The starting design is a 76-residue helical minibinder that lays its second and third helices against a helix, a strand and nearby loops of its target, the Pyrodictiaceae protein annotated as glutathione synthase-RimK/ribosomal protein S6 modification (glutaminyl transferase).

Target sequence: MAKIAVLHHTPRPTWSSRQLLKAIADTGSTPLYILWNYISAELGTPSCPLKYRGRCLNVDAIIVRGLGRGLSIERYAVRRAILEAAESWGYVVVNPPEGLFRARDKFTSLRILQEAGIPVPRTLVTEDPTTALHAVEQLGDVVFKPIIGSLGLGSFRVKDTDTAYHIINLLLTLNQPLYIQKYLEKPGNRDLRVFVVGDHVVAAMYRIAPRNSWKTNIAQGAKPVPATVRDEVAKAVIRAVKVLGLVYAGVDVIEYDENRYAVIEVNASPLWRGLQSATGVNPARYIVEKVLELVKK

Starting design: MDVEAIALLSPEEKAQVYKEEREQLKRTVRKARAVIKSIKEKGDNNPDNPNFALRVIRDSRAYFRRVKRVIEETSN

A model of the two together, with the target as the first chain:
Amino acid sequence: MAKIAVLHHTPRPTWSSRQLLKAIADTGSTPLYILWNYISAELGTPSCPLKYRGRCLNVDAIIVRGLGRGLSIERYAVRRAILEAAESWGYVVVNPPEGLFRARDKFTSLRILQEAGIPVPRTLVTEDPTTALHAVEQLGDVVFKPIIGSLGLGSFRVKDTDTAYHIINLLLTLNQPLYIQKYLEKPGNRDLRVFVVGDHVVAAMYRIAPRNSWKTNIAQGAKPVPATVRDEVAKAVIRAVKVLGLVYAGVDVIEYDENRYAVIEVNASPLWRGLQSATGVNPARYIVEKVLELVKK
Amino acid sequence: MDVEAIALLSPEEKAQVYKEEREQLKRTVRKARAVIKSIKEKGDNNPDNPNFALRVIRDSRAYFRRVKRVIEETSN
């Protein structure tokens, strides 16, 4: 019925990408797995402007699963430009490029959420080490994060200005801007991952950090358990996905006292093996169903 | 830096890149070790914090090894 590409930078599809490829096939559509390094886009051509390995990329939709690790600013810009061009040329791109790149930028995504009235932690970006150190003094317990990040550089939690001074200097040596966020104490040493497709929460899980750790990443040993999302949080998360212009997302929430919560991050190309293991829900079919709806419009 | 682009450089440019990346590695390792030292001095028992700095060292060394390999392989 349709041809749907899954776009990634890794030669072999990840587990979540394989779930998408299978879900596409299960709908009677044709799955393709394509790699960034073989895409070309051309202006002023008498033929198709978007090609893969020198041949017209004849698909109805492109599901973007990865942009690449350690990209130069030029490669990042070109990959964004290619996706925007593909969308302009009539390809259904999921997530849409505007939303995808909003979500990948941790400061821009949280700013948009805050402007929409969605709670976010106090967050600062700067390149100035004096401003950064002052922020640590004022906030007391903070996390340094990469502003455009994935599974690479990671985060650093610090409470004291002496250690903060050294982490600031290290990050500047790595030519990184300083993204600093107030650490929110997590009751039960857990966060909440809410998986949204369209206007619905399809599944949610708690990620319970190991004893003696503050990190709730499943890859670092966090335990996934099924979660029920209270109505206020579900509405906020659905709205977060909508205001960012996303079709689907994994939303990270900290519930940090009896009634308060904050959205920490919105991931526009989330992995979900742990979520599926904990909840029995496979988001892949919901994603593909939504993509097919967009293709038919 | 895009490591593949190093292959296209002149021999003089490759030598300058090697020198600059080696000095950058030295600075990075020194500053990452200062982070680890500060963690120890503050009595921070959380293993996540020193693991951050250790990963920076490992990734920076791995990056430099890739730079070195490209220079050696393309300087025949």
């Amino acid at each position: 019925m349709a041809k749907i590409a899954v776009l990634h930078h890794t030669p072999r599809p990840t587990w979540s990408s394989r779930q998408l490829l299978k879900a596409i096939a299960d709908t009677g559509s044709t799955p393709l797995y394509i790699l960034w390094n073989y895409i070309s886009a051309e202006l002023g051509t008498p033929s198709c402007p978007l090609k893969y390995r020198g041949r017209c990329l004849n698909v109805d939709a492109i599901i973007v699963r990865g942009l690449g690790r350690g990209l130069s600013i030029e490669r990042y810009a070109v990959r964004r430009a290619i996706l925007e061009a593909a969308e302009s040329w009539g390809y259904v791109v999921v997530n849409p490029p505007e939303g995808l790149f909003r979500a990948r930028d941790k400061f821009t995504s949280l700013r948009i959420l805050q402007e929409a009235g969605i709670p976010v932690p106090r967050t600062l970006v700067t390149e100035d080490p004096t401003t950064a150190l002052h922020a640590v003094e004022q906030l007391g317990d903070v996390v340094f994060k990469p502003i455009i990040g994935s599974l690479g550089l990671g985060s650093f939690r610090v409470k004291d200005t002496d250690t903060a001074y050294h982490i600031i200097n290290l990050l500047l040596t790595l030519n990184q801007p300083l993204y600093i966020q107030k650490y929110l104490e997590k009751p039960g040493n857990r966060d909440l991952r809410v998986f949204v497709v369209g206007d619905h929460v399809v599944a949610a899980m708690y990620r319970i950090a190991p004893r003696n750790s503050w990190k709730t990443n499943i890859a670092q040993g966090a335990k996934p358990v099924p979660a029920t999302v209270r109505d206020e949080v579900a509405k906020a998360v659905i709205r977060a996905v909508k205001v960012l212009g996303l079709v689907y997302a994994g939303v990270d929430v900290i519930e940090y006292d009896e009634n308060r919560y904050a959205v920490i991050e919105v991931n526009a190309s989330p992995l979900w093996r742990g979520l599926q293991s904990a909840t029995g829900v496979n988001p892949a079919r919901y994603i593909v169903e939504k993509v097919l709806e967009l293709v038919k419009k | 830096m895009d490591v593949e682009a190093i292959a296209l450089l002149s021999p003089e440019e490759k030598a300058q890149v090697y020198k600059e990346e080696r000095e950058q590695l030295k600075r990075t390792v020194r500053k990452a070790r200062a982070v680890i030292k500060s963690i120890k001095e503050k009595g921070d028992n959380n293993p996540d914090n020193p693991n951050f700095a250790l990963r920076v060292i490992r990734d920076s060394r791995a990056y430099f090894r890739r730079v070195k390999r490209v220079i050696e392989e393309t300087s025949n």

All structures here come from a model, and the effects on binding are predicted from them, not measured.

In the middle of the interface, binder residues A32, V35, I39, F52 and V56 cover a hydrophobic patch formed by target F156, I167, L170 and L174. Along the binder's second helix, Q24 and K31 hydrogen-bond to target T173, S38 does so to target T163, and K42 forms a salt bridge with target D162. From the third helix, D48 reaches the target's S213–K215 loop and N49 bonds to the backbone of target R157.

The first variant changes the binder by S38→V, D48→M and F52→I, and it is far less likely to bind, by the model. V38 stays against target T163 but cannot hydrogen-bond through its side chain. M48 abandons the aspartate's bonds to target S213 and W214 and moves onto F156 and I167. Where F52 spanned target G154–F156 and I167, isoleucine reaches only F156, a residue that binder V35, I39 and N49 all lose. The interface seems to rearrange, though no single change can be blamed.

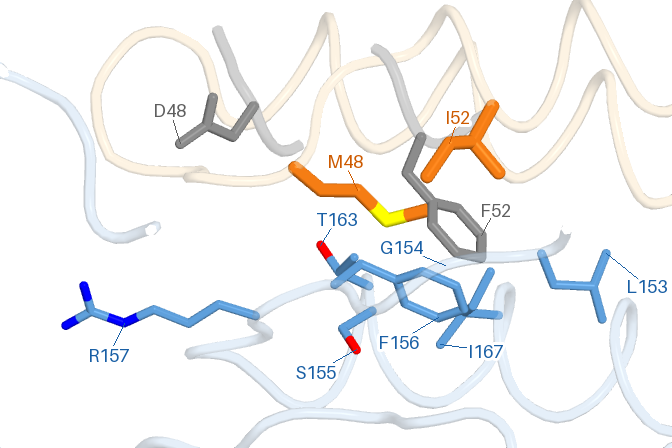
F52→I and D48→M near target G154–R157 and I167, with old side chains gray, new ones orange and target residues blue. Dashes in these pictures mark polar contacts in a single prediction; the text counts only contacts that most of the models share.

Pairing E21→S with I39→L is predicted to be harmless. Binder position 21 has no lasting contact either way, while leucine keeps the isoleucine's contact with target F156 and adds T163. One aliphatic side chain apparently stands in for another, and the start remains the working design.

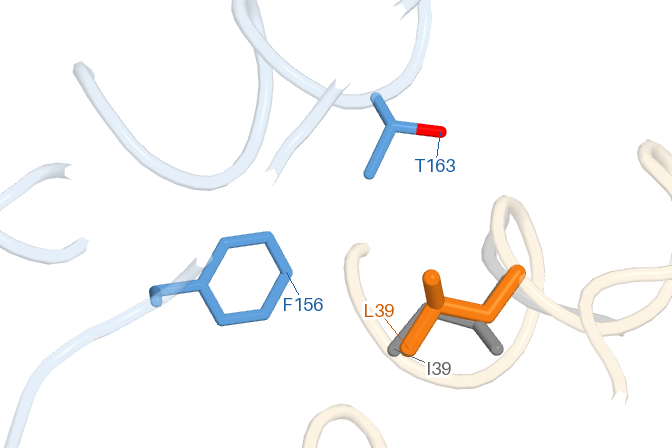
I39→L beside target F156 and T163.

With K31→R, N49→I and F52→L, the modelled interaction gets much weaker. K31 lay along target N169, L170 and T173, but arginine, despite its matching charge, holds none of them. I49 gives up the bond to the target's R157 backbone and meets I167, while L52 slides from target G154 and S155 toward L170 and L171. Losing polar anchors along with the aromatic ring plausibly lets the binder slip.

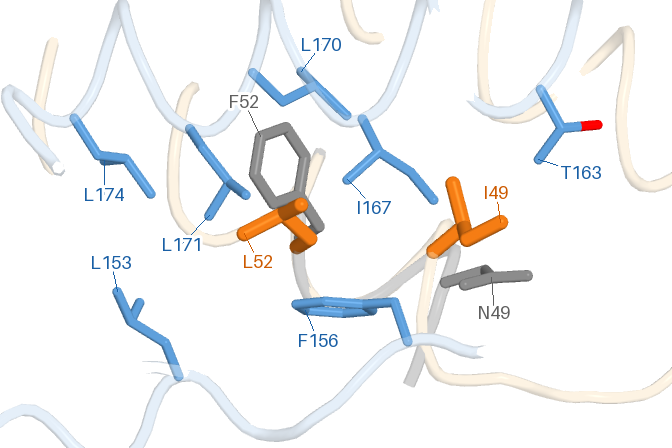
F52→L and N49→I among target F156, I167, L170 and L171, with the old binder superposed on the new pose.

A variant carrying T28→V, P47→I and D59→N outperforms the start in silico. T28 only grazed the target helix, whereas the similarly shaped, nonpolar valine rests against target L174. I47 makes a backbone-to-backbone hydrogen bond with target N212, which proline merely brushed, and N59 comes just within reach of target G152. A wider hydrophobic contact and a freer backbone may both help. All three changes enter the working design.

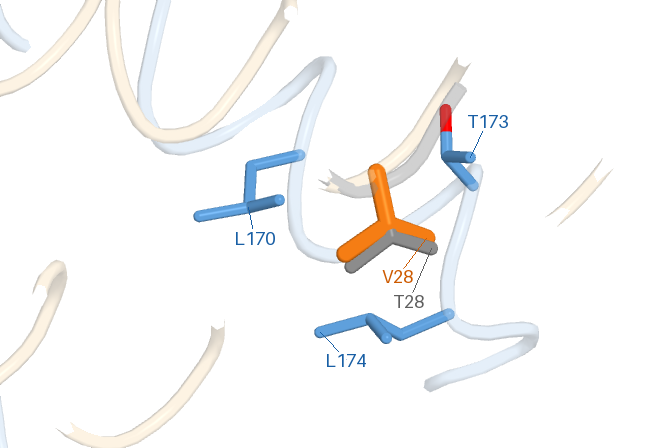
T28→V beside target L170, T173 and L174.

Adding S38→A and N46→L is predicted to destabilize the complex severely. A38 trades the serine's bonds to target T163 for contact with H166. Binder residue 46 moves from the fringe of target N212–W214 toward R157, V158 and T163. Binder V35 and I39 come off target F156, and I47 loses its backbone bond, so the cost may lie in a shifted pose more than in any one bond.

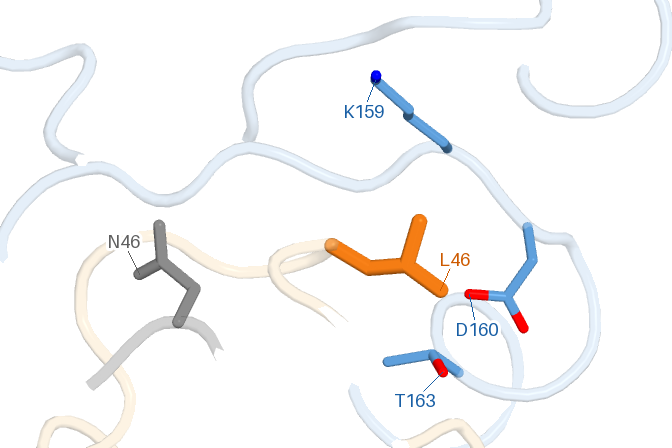
N46→L near target K159, D160 and T163, with the old binder superposed on the new pose.

When N46→L comes with D48→V, the variant underperforms the working design in silico. L46 stays loosely near target N212 and W214, but valine cannot replace the aspartate's hydrogen bonds to that loop and settles on target R157 and V158. Binder V35 and I39 again leave target F156. This suggests that the polar grip on the loop helps keep the hydrophobic center aligned.

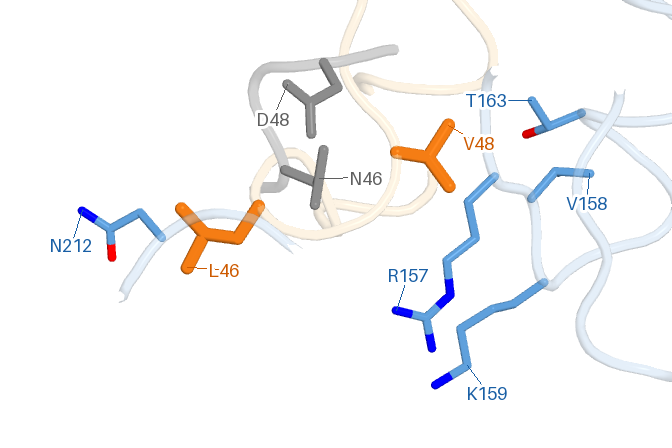
D48→V and N46→L near target R157, V158 and N212, with the old binder superposed on the new pose.

Together, Q24→T and V56→T are predicted to be harmful. T24, with its shorter side chain, loses the glutamine's bond to the backbone of target T173. T56 still meets target L170 and L174, but brings a hydroxyl to a leucine surface that offers little to repay its lost water. Binder V35 also loses target L170, and the bonds to target N212 and S213 go. Either change could be responsible.

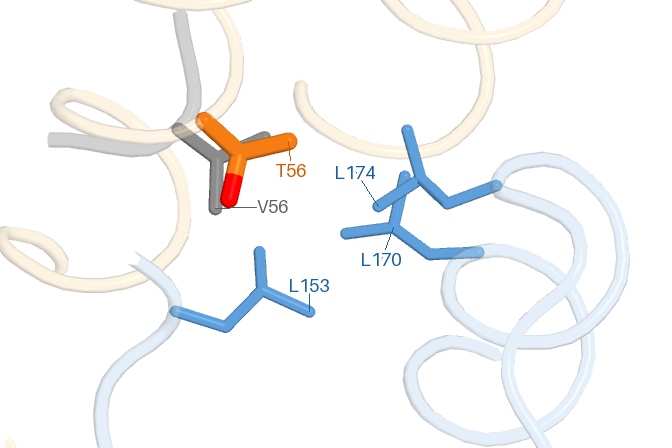
V56→T against target L153, L170 and L174.

The combination of N46→S and P50→V makes the modelled interaction stronger. S46, like the asparagine, only skims the target loop around N212 and W214, and binder position 50 has no lasting contact before or after. Binder V56 gains target L153, but the contacts explain little else. A smaller loop residue and the removal of a proline may let the third helix settle differently. Both changes join the working design.

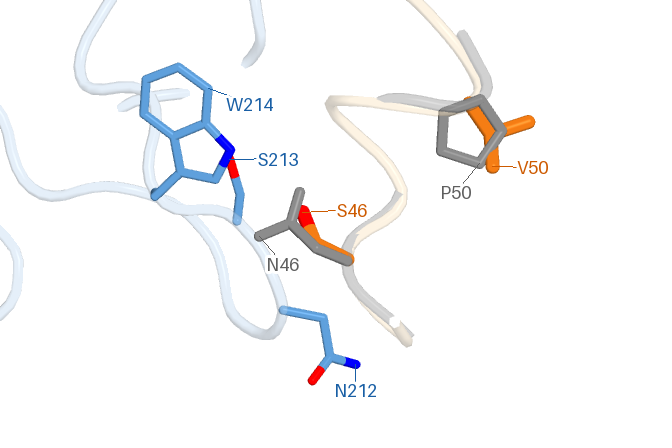
N46→S and P50→V with target N212, S213 and W214.

Introducing I47→Y, N49→Y and V56→F leaves the binder much less likely to bind, by the model. Y47 loses a slight contact with target N212, yet Y49 keeps a bond to the target's R157 backbone, and F56 adds target F156 to the valine's partners. Elsewhere, binder I39 parts from target F156 and binder D48 from target S213. The larger rings may be propping their neighbors away.

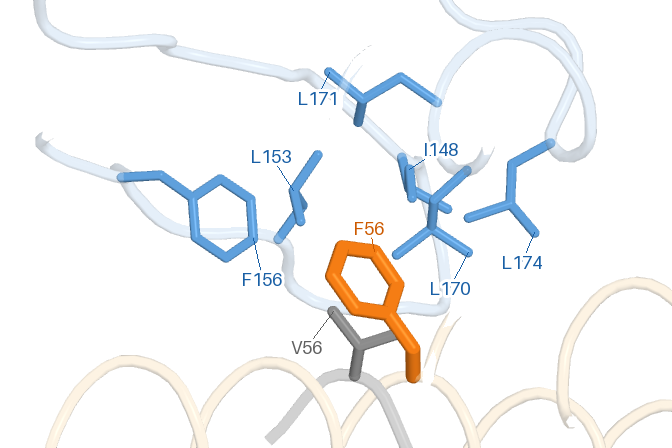
V56→F among target L153, F156, L170 and L174.

With S38→V and Y63→R, the modelled interaction is essentially unchanged. V38 exchanges the hydrogen bond to target T163 for packing across D162, T163 and H166, and binder position 63 stays out of steady contact. The serine's hydroxyl therefore looks dispensable, which points to the changes at binder positions 48 and 52 as the likelier trouble in the first variant. The working design stays as it is.

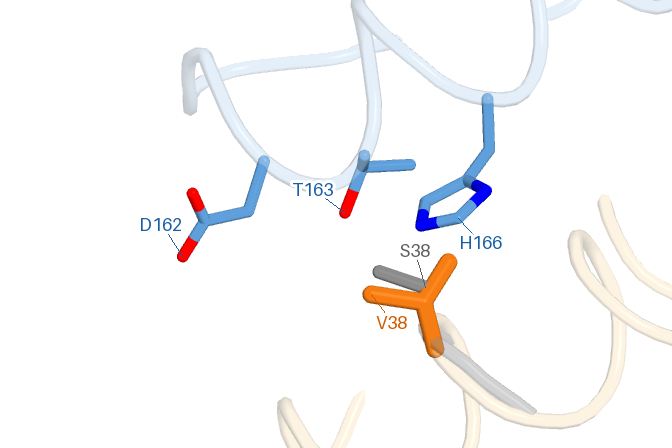
S38→V beside target D162, T163 and H166.

The variant with I39→L and N45→T performs about as well as the working design in silico. Leucine again holds target F156 while reaching T163, and binder position 45 engages nothing consistently as either residue. A new hydrogen bond from binder S46 to target W214 brings no evident benefit, and neither change is kept.

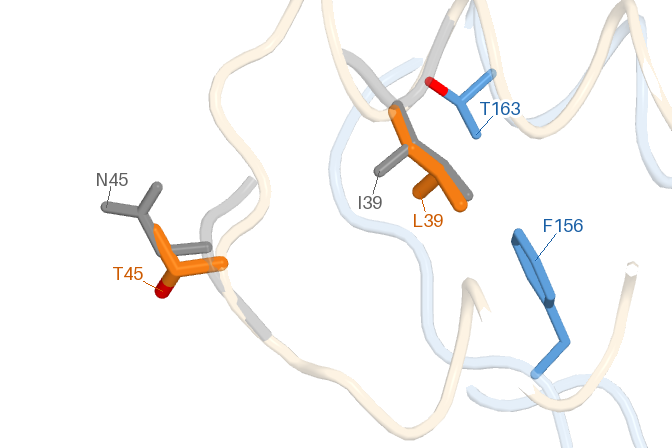
I39→L and N45→T with target F156 and T163.

Combining I39→H with I47→L is predicted to be very harmful. Histidine loses target F156 and only brushes T163, while L47 drifts from target N212. Binder V35 lets go of target F156 and L170, and binder D48 gains a salt bridge to target K215 but loses its bond to S213. Since leucine is tolerated at binder position 39, a polar ring there probably suits the hydrophobic patch poorly, though it is not tested alone.

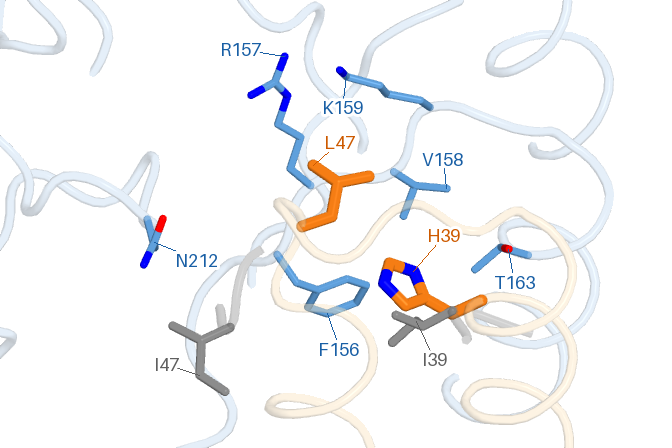
I39→H and I47→L near target F156, T163 and N212.

Changing R27→N, A32→H and F52→R gives a variant that underperforms by a wide margin in silico. The model cannot place it reliably, so only the old contacts are informative. R27 was at the edge of target T173, A32 sat against target L170, and F52 covered target L153–F156 and I167. Crowding at the alanine's site and a charge in place of the central ring are both plausible causes.

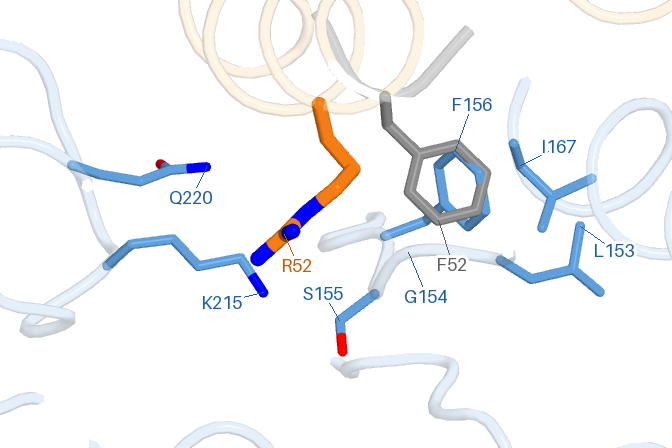
F52→R with target L153–F156, I167, K215 and Q220.

The pair Q24→P and A34→K is predicted to destabilize the complex. K34 keeps the alanine's contact with target H166, whereas proline removes the bond to the backbone of target T173 and may distort the binder's helix. Both variants that replace Q24 lose this bond and fare worse, which suggests it matters, although each carries another change.

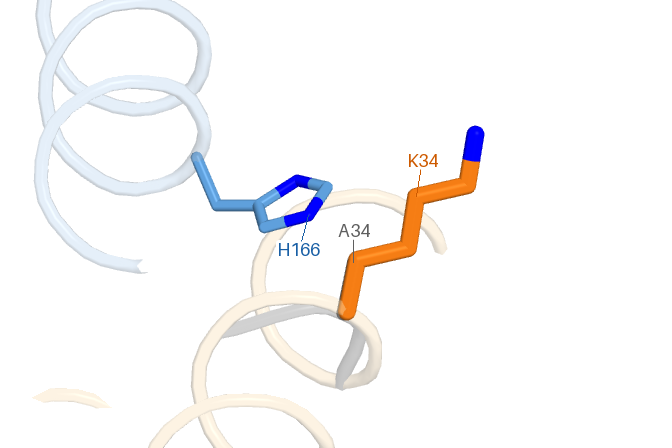
A34→K beside target H166.

The best design overall is thus the working design with T28→V, N46→S, P47→I, D59→N and P50→V, which outperforms the start in silico and has a confidently predicted interface.

Final design: MDVEAIALLSPEEKAQVYKEEREQLKRVVRKARAVIKSIKEKGDNSIDNVNFALRVIRNSRAYFRRVKRVIEETSN

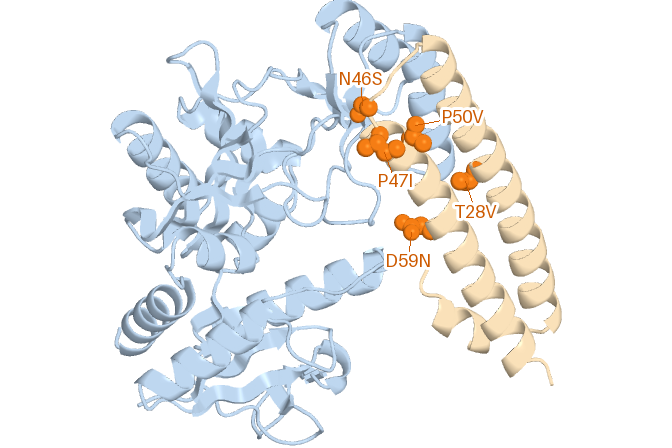
The final complex, with the target pale blue, the binder pale orange and side chains that differ from the start as orange spheres.

The predictions favor a binder that covers target L153, F156, I167, L170 and L174 with closely fitting nonpolar side chains: phenylalanine at 52, valines at 28, 35 and 56, isoleucine or leucine at 39, and alanine at 32. Around these they favor keeping the binder's polar anchors: D48 on the target's S213–K215 loop, N49 on the backbone of target R157, and Q24 and K31 at target T173. Binder position 38 accepts serine or valine, and the preferred designs replace the prolines at 47 and 50, with a small serine at 46. Because the changes came in groups, these assignments are inferences. On that footing, the predictions argue against polar, charged or oversized residues over the hydrophobic patch, a smaller side chain at 52, and hydrophobic replacements at binder positions 46, 48 and 49.